# Nanobody mutations against a DUF1033 protein

The target is the DUF1033 domain-containing protein of *Granulicatella balaenopterae*.

Target sequence: MFQVKVMRGYSEPWWFFEDWQEDVINSQSYQGLATAKIAFNQLKEEYKVQFDHMKAKNNYCIAFWNDNDIEFCEECDDDVQIFTGILIVDQNNQLVIEKEVGEKSVKES

Starting nanobody, numbered sequentially along the chain: EVQLVESGGGLVQAGESLRLSCAASGSNISIYAMGWYRQPPGKQREGVAAISAAGRTSYAESVKGRFAISKANAKNTVYLQMNSLRPEDTAVYYCKVPRPLSDYWGQGTQVTVSS

Backbone model:
């Protein structure tokens, strides 16, 4: 069981701060990793069109943002960048990490 | 241009406490997520604790309940309170501010915990 999640907040999706699930604005479940990857890649392509910037921490954890999507942070006394993140997690809410590069055990047909 | 200076490391006995500081200059670091990392002897650097712009925190499992990250925005400084220290916490501790082109790291501060 895997979930493709969309997050929105003051931080990229890979920090996993306490209560990070409160930033989740959409979550969809998939029985298999292959179907979760397809759904993730579809969202990735949609968001590449909607947002000016993206940064990936690994294959299935990506942050998107527009420079003008900001919010005043009273604690900071300054404006903070808003990020939209997408990620795949397993049933334990652990990030799915692809080990493709340099791995000999992965066979290509 | 951001500059980060860590301080507060030293030699302590197991079970004791230390407080690390990461003082920043050159920009307001309160608007960024920030992290403490450590490199134990002979091992790769690993994440220890992080704090968001809004003050939310995360911790490596090995330090939960013992370490506390905090910040003082007026001082442009991030802290790591380390309680109940163990010999396996021995490492060089670094703070980091992520940036689009390159991350900024401090020079590190040595923490040594003897049993």
């Amino acid at each position: 069981m895997f979930q493709v999640k969309v997050m929105r907040g003051y931080s990229e999706p890979w920090w996993f701060f306490e209560d990070w699930q409160e930033d989740v604005i959409n979550s969809q479940s998939y029985q298999g990793l292959a179907t979760a990857k397809i759904a993730f890649n579809q969202l990735k392509e949609e968001y590449k069109v909607q947002f000016d910037h993206m940064k990936a921490k690994n294959n299935y954890c990506i942050a998107f943002w527009n420079d003008n999507d900001i919010e005043f942070c009273e604690e900071c006394d300054d404006d903070v960048q808003i990020f939209t993140g997408i990620l795949i997690v397993d049933q334990n809410n652990q990030l799915v990490i692809e080990k493709e590069v340099g791995e000999k055990s992965v066979k290509e047909s | 241009e951001v500059q980060l200076v860590e301080s507060g490391g030293g030699l302590v006995q197991a079970g004791e406490s230390l407080r690390l500081s990461c003082a920043a200059s050159g920009s307001n670091i309160s608007i960024y997520a920030m992290g403490w990392y450590r490199q134990p002897p002979g091992k790769q650097r690993e994440g220890v604790a992080a704090i968001s712009a809004a003050g939310r925190t995360s911790y490596a499992e090995s330090v939960k309940g013992r370490f506390a990250i905090s910040k003082a925005n007026a001082k442009n400084t991030v802290y790591l309170q380390m309680n109940s220290l163990r010999p396996e916490d021995t490492a060089v501790y670094y703070c980091k501010v992520p940036r689009p082109l390159s991350d900024y790291w401090g020079q590190g501060t040595q923490v040594t915990v003897s049993s």

All structures and binding changes are computed rather than measured, with each mutant judged by a structure prediction model's score for its interface.

## Arg56Tyr

Q: In the starting nanobody, the first reference, CDR2 Arg56 lies against target Phe17, hydrogen-bonds to the Glu18 and Asp19 backbone, and forms a salt bridge with Asp23. What does tyrosine do here?

A: It is expected to hurt greatly, so the reference stands. The model cannot place this mutant confidently. Losing the positive charge beside an acidic patch is a likely contributor.

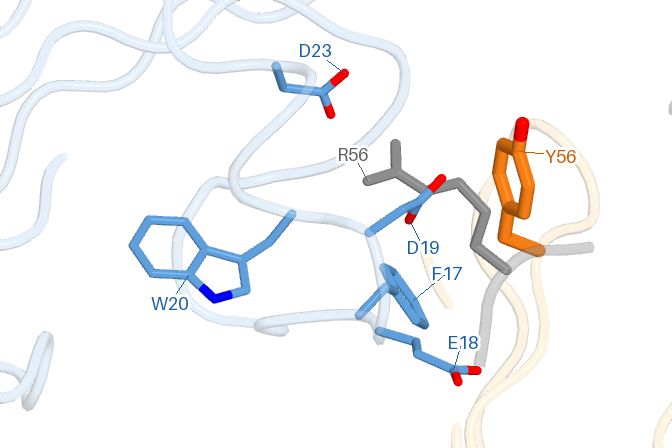
Arg56Tyr, with the old side chain gray, the new one orange, and target Phe17, Glu18, Asp19 and Asp23 blue. Throughout, dashed lines are the polar contacts of just the one model drawn; only those that persist from model to model count as bonds in the text.

## Arg56Trp and Thr57Arg

Q: Next to binder Arg56, Thr57 shares a backbone hydrogen bond with target Glu18. What if they become tryptophan and arginine, respectively?

A: The pair is far inferior by the score and is dropped. No reliable binding arrangement emerges. Arginine at 57 apparently cannot make up for its loss at 56, though the mutations' effects cannot be separated.

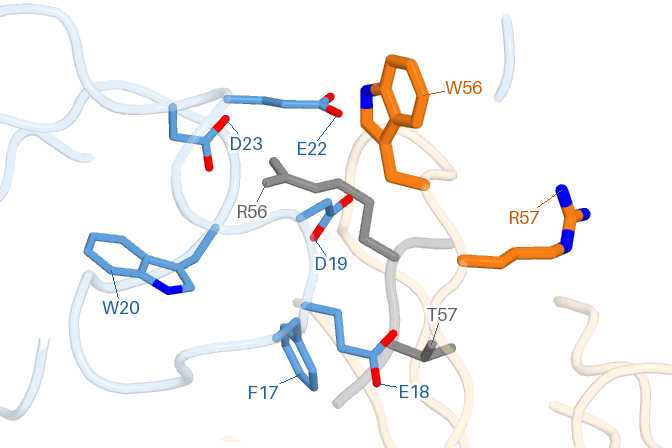
Arg56Trp and Thr57Arg near target Phe17, Glu18 and Asp23.

## Ile31Thr

Q: Ile31 in CDR1 touches target Cys76, Asp78 and Val80. How does the smaller, polar threonine compare?

A: The score is about level, and Ile31 stays. Threonine still touches Asp78 and Val80 but leaves Cys76, and binder Asn28 loses its hydrogen bond to Asp78. Those lost contacts seem to matter little.

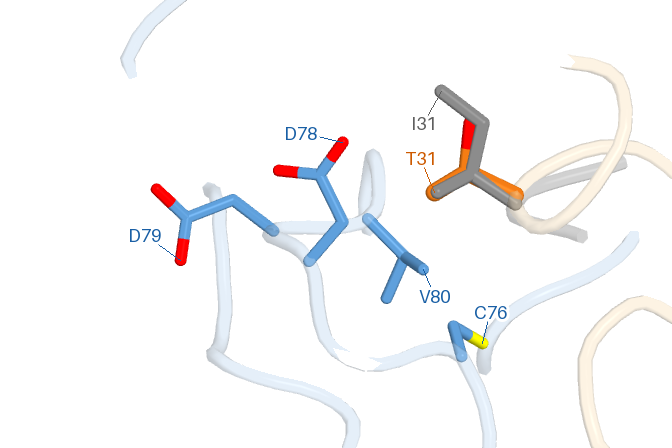
Ile31Thr beside target Cys76, Asp78 and Val80.

## Ala54Ile

Q: Ala54 in CDR2 rests against target Tyr10. What follows from enlarging it to isoleucine?

A: This mutant is superior by the score and becomes the reference. Ile54 also meets Tyr10, plausibly covering more of the ring. Meanwhile, binder Arg56 gains a salt bridge to target Glu22 and loses its hydrogen bond to the Asp19 backbone.

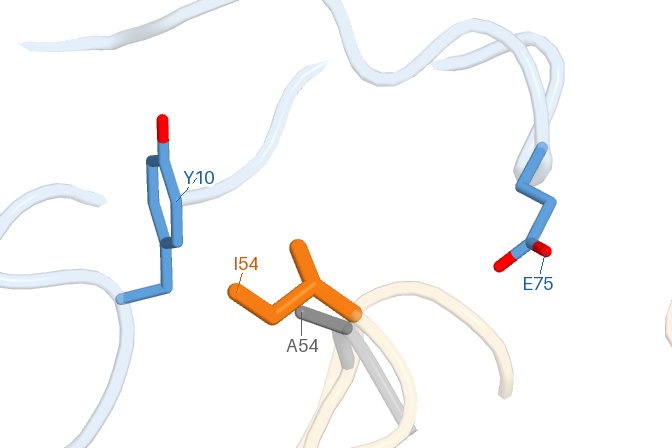
Ala54Ile with target Tyr10 and Glu75.

## Tyr59Arg

Q: Tyr59 in CDR2 only grazes target Glu18. How does arginine fare there?

A: Predicted binding hardly changes, and Tyr59 remains. Arg59 forms a salt bridge with Glu18, but the attraction may only repay the cost of drawing both charges out of water.

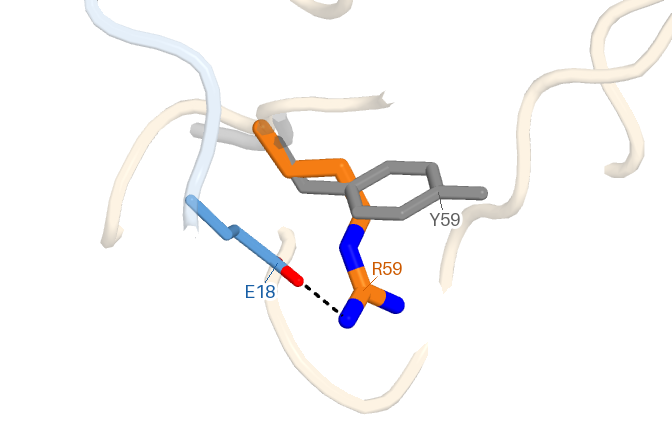
Tyr59Arg next to target Glu18.

## Ser52Ile

Q: Ser52 in CDR2 sits against target Phe17. What is the effect of a hydrophobic isoleucine?

A: By the score it is far inferior, so serine stays. Ile52 still touches Phe17, but binder Ala33 loses that ring and binder Arg56 loses its bridge to target Glu22. The branched side chain probably crowds the site.

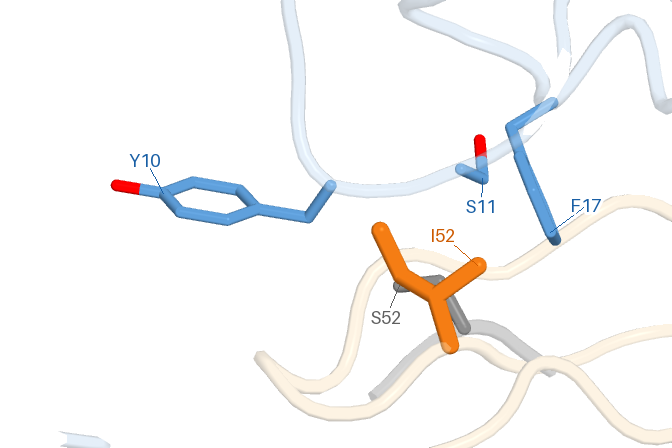
Ser52Ile among target Tyr10, Ser11 and Phe17.

## Ser58Asn

Q: Ser58 in CDR2 also contacts target Phe17. What does the longer amide of asparagine change?

A: The result is roughly a tie, leaving the reference as it is. Asn58 hydrogen-bonds to the backbone of target Trp15 and Phe16 and lies against Phe16 and Phe17. The contacts do not explain why the score stays flat.

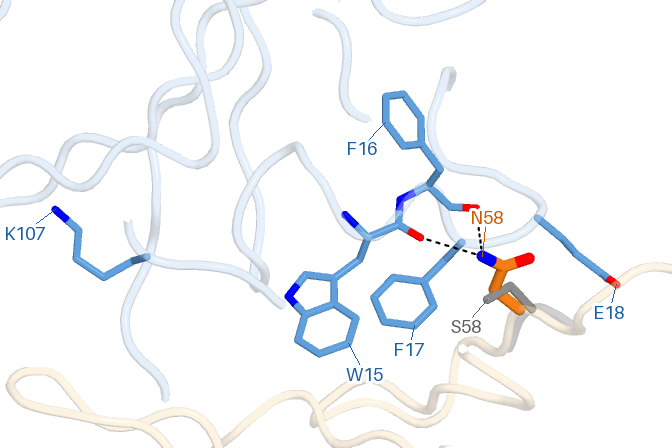
Ser58Asn alongside target Trp15, Phe16 and Phe17.

## Ala53Pro

Q: Ala53 in CDR2 touches target Val80. What happens with proline in this loop?

A: Proline is expected to help, and it joins Ile54 in the reference. Its partner is still Val80, so the benefit may come from its ring holding the loop in a suitable shape.

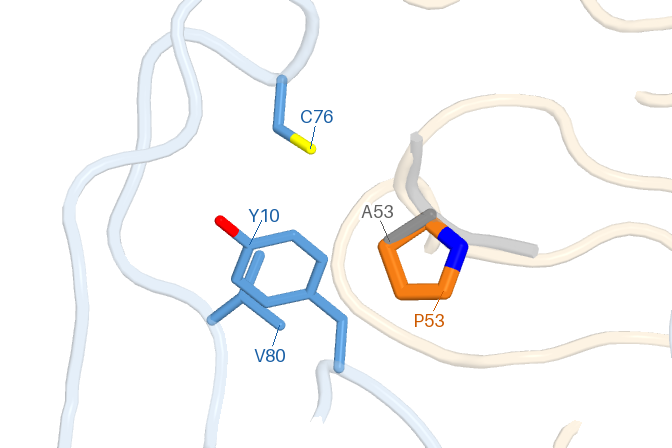
Ala53Pro with target Tyr10, Cys76 and Val80.

## Ala33Trp and Ser52Thr

Q: Ala33 in CDR1 meets target Trp15 and Phe17, and binder Ser52 shares Phe17. How do tryptophan at 33 and threonine at 52 perform?

A: Together they are expected to hurt severely, and neither is kept. The modelled complex is too uncertain to read contacts from. Excess bulk against the target's rings is plausible, but either mutation could be responsible.

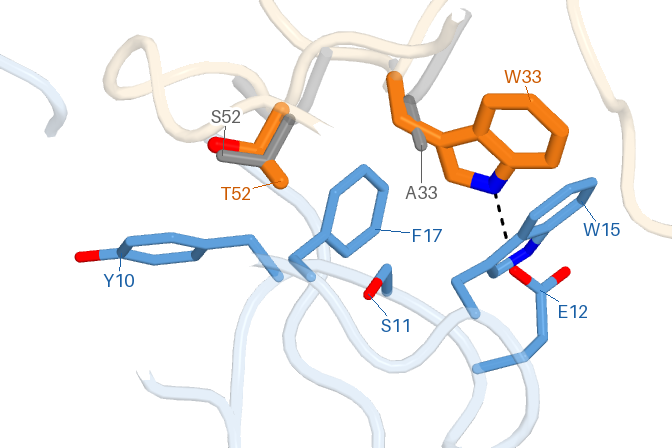
Ala33Trp and Ser52Thr near target Tyr10, Trp15 and Phe17.

## Ser58Asp

Q: Binder Ser58, against target Phe17, now becomes aspartate. What does an acid do here?

A: It is inferior by the score and is set aside. Asp58 keeps the Phe17 contact, and binder Arg56 regains its hydrogen bond to the target Asp19 backbone. Since the similarly sized asparagine is tolerated, the likely problem is negative charge near target Glu18.

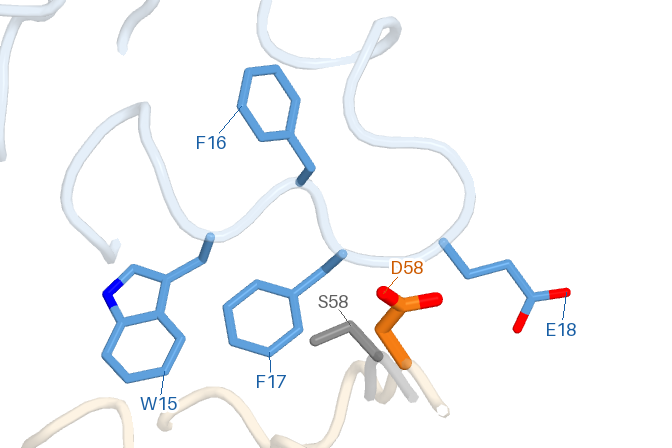
Ser58Asp beside target Trp15, Phe16, Phe17 and Glu18.

## Thr57Tyr

Q: Thr57 in CDR2 bonds to target Glu18, backbone to backbone. Does a tyrosine side chain matter?

A: The score barely moves, so threonine remains. Tyr57 preserves the backbone bond and adds packing and another hydrogen bond with Glu18. This suggests that the side chain's identity is secondary here.

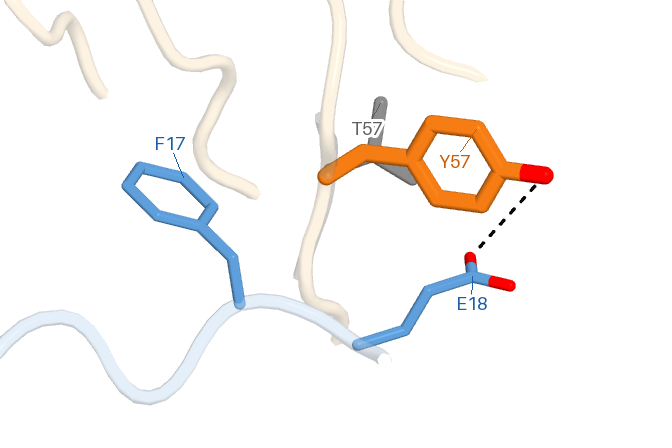
Thr57Tyr with target Phe17 and Glu18.

## Ile54Gly

Q: Binder Ile54 leans on target Tyr10. What if glycine removes the side chain?

A: Removal is expected to hurt, and Ile54 is retained. Gly54 merely brushes target Tyr10 and Glu75. Binder Pro53 now reaches Tyr10, but apparently cannot replace the hydrophobic surface of isoleucine.

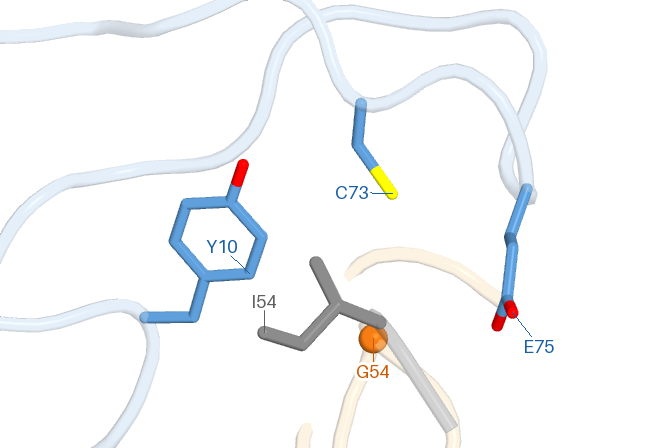
Ile54Gly near target Tyr10, Cys73 and Glu75.

## Arg56Ile

Q: In the current reference, binder Arg56 lies on target Phe17 and pairs with Asp23. How does isoleucine compare?

A: Inferior by the score, it leaves the reference unchanged. Ile56 touches target Phe17, Glu18 and Asp19 without a salt bridge. Binder Pro53 shifts from target Val80 to Tyr10, and binder Ile54 reaches target Glu75. Tyrosine, tryptophan and isoleucine all lack arginine's charge, which suggests that packing alone is insufficient.

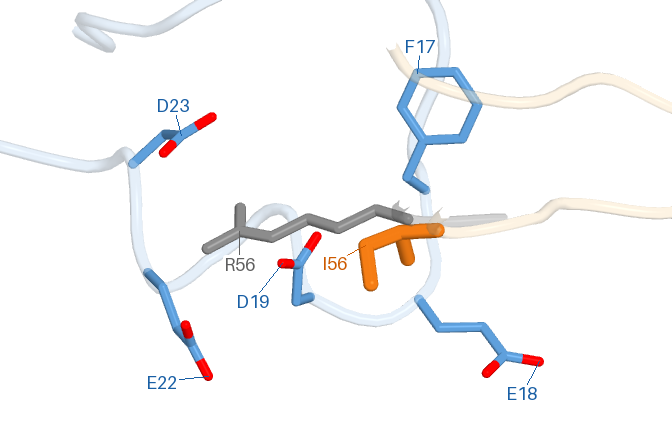
Arg56Ile among target Phe17, Glu18, Asp19 and Asp23.

## Ser58Asn and Pro98Glu

Q: Binder Ser58 touches target Phe17, while Pro98 in CDR3 touches target Trp15. What comes of asparagine at 58 with glutamate at 98?

A: The mutant is far superior by the score, and both mutations enter the reference. Asn58 again bonds to the target Trp15 and Phe16 backbone and contacts Phe16 and Phe17. Glu98 keeps the Trp15 contact, hydrogen-bonds to target Trp14 and forms a salt bridge with Lys57, despite the nearby like charge of Glu12. Binder Pro100 gains a backbone hydrogen bond to target Lys55 and settles against Gln81 and Phe83.

Ser58Asn alone is neutral in an earlier reference, so Pro98Glu probably drives the gain, perhaps partly by freeing the loop. The two may also cooperate.

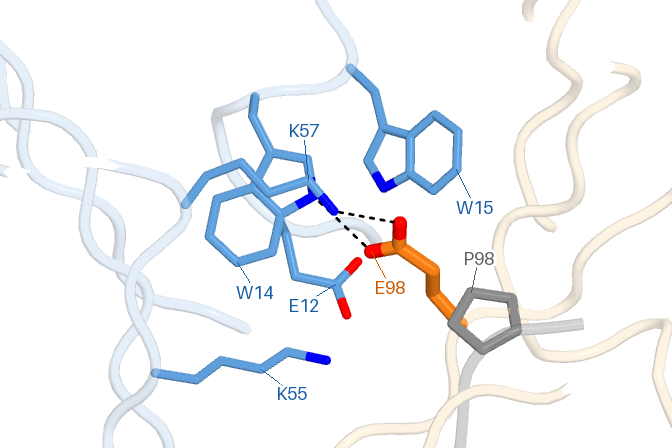
Pro98Glu with target Glu12, Trp14, Trp15, Lys55 and Lys57.

## Ser52Gly

Q: Binder Ser52 still adjoins target Phe17. What does shrinking it to glycine do?

A: Little difference is predicted, and serine is kept. Gly52 makes only glancing contact with target Ser11 and Phe17. Taken with Ser52Ile, this suggests that small size matters more than the hydroxyl.

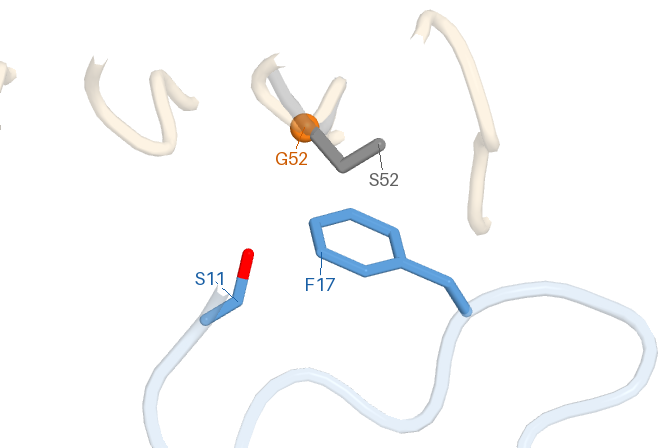
Ser52Gly beside target Ser11 and Phe17.

## Asp103Tyr

Q: Asp103 in CDR3 scarcely reaches target Lys55. What results from exchanging it for tyrosine?

A: Mutant and reference score about equally, so Asp103 stays. Tyr103 finds no lasting partner on the target, and binder Glu98 loses its salt bridge to target Lys57. That bridge alone is therefore unlikely to explain the gain from Ser58Asn with Pro98Glu.

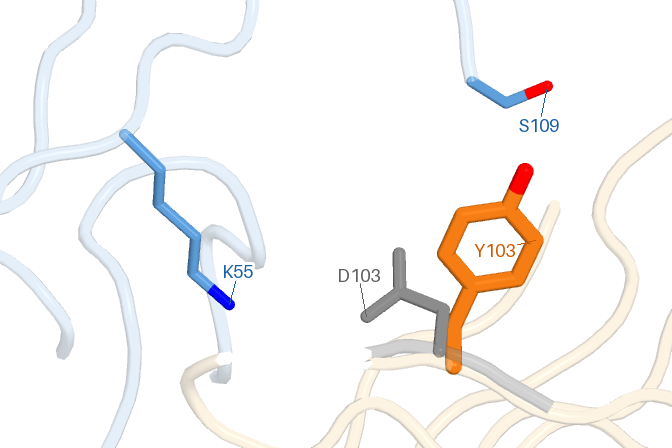
Asp103Tyr near target Lys55 and Ser109.

## Ala53Pro, Ala54Ile, Ser58Asn and Pro98Glu together

The best design carries these four mutations. It is far superior to the start by the score, and its interface is predicted with confidence.

Final sequence: EVQLVESGGGLVQAGESLRLSCAASGSNISIYAMGWYRQPPGKQREGVAAISPIGRTNYAESVKGRFAISKANAKNTVYLQMNSLRPEDTAVYYCKVERPLSDYWGQGTQVTVSS

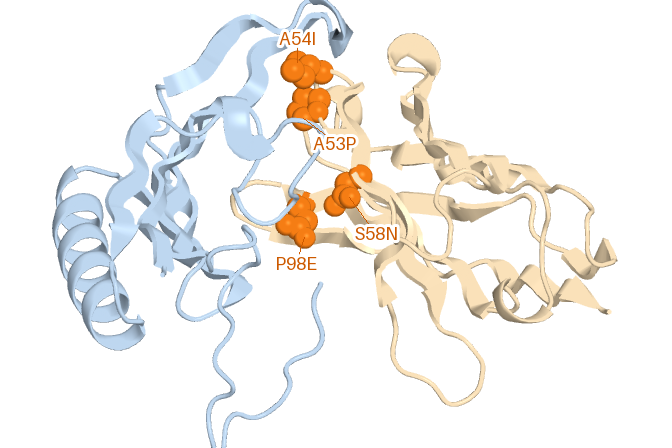
The whole final complex, with the target pale blue, the binder pale orange and the mutated side chains as orange spheres.

The predictions favor a binder that fits closely around target Trp15 and Phe17, with small residues at binder positions 33, 50 and 52, although only 52 is tested alone. In CDR2, they favor proline at 53 against target Val80, a sizeable hydrophobic side chain at 54 against Tyr10, and arginine at 56 spanning Phe17 and Asp23. They also favor glutamate at 98, facing target Trp14 and Lys57, in combination with asparagine at 58 bonding to the target backbone.

The changes to avoid are replacing Arg56 with an uncharged residue, adding bulk around 52, stripping the side chain from 54 and putting an acid at 58. Extra contacts from 57 or 59 to target Glu18 bring no clear predicted benefit.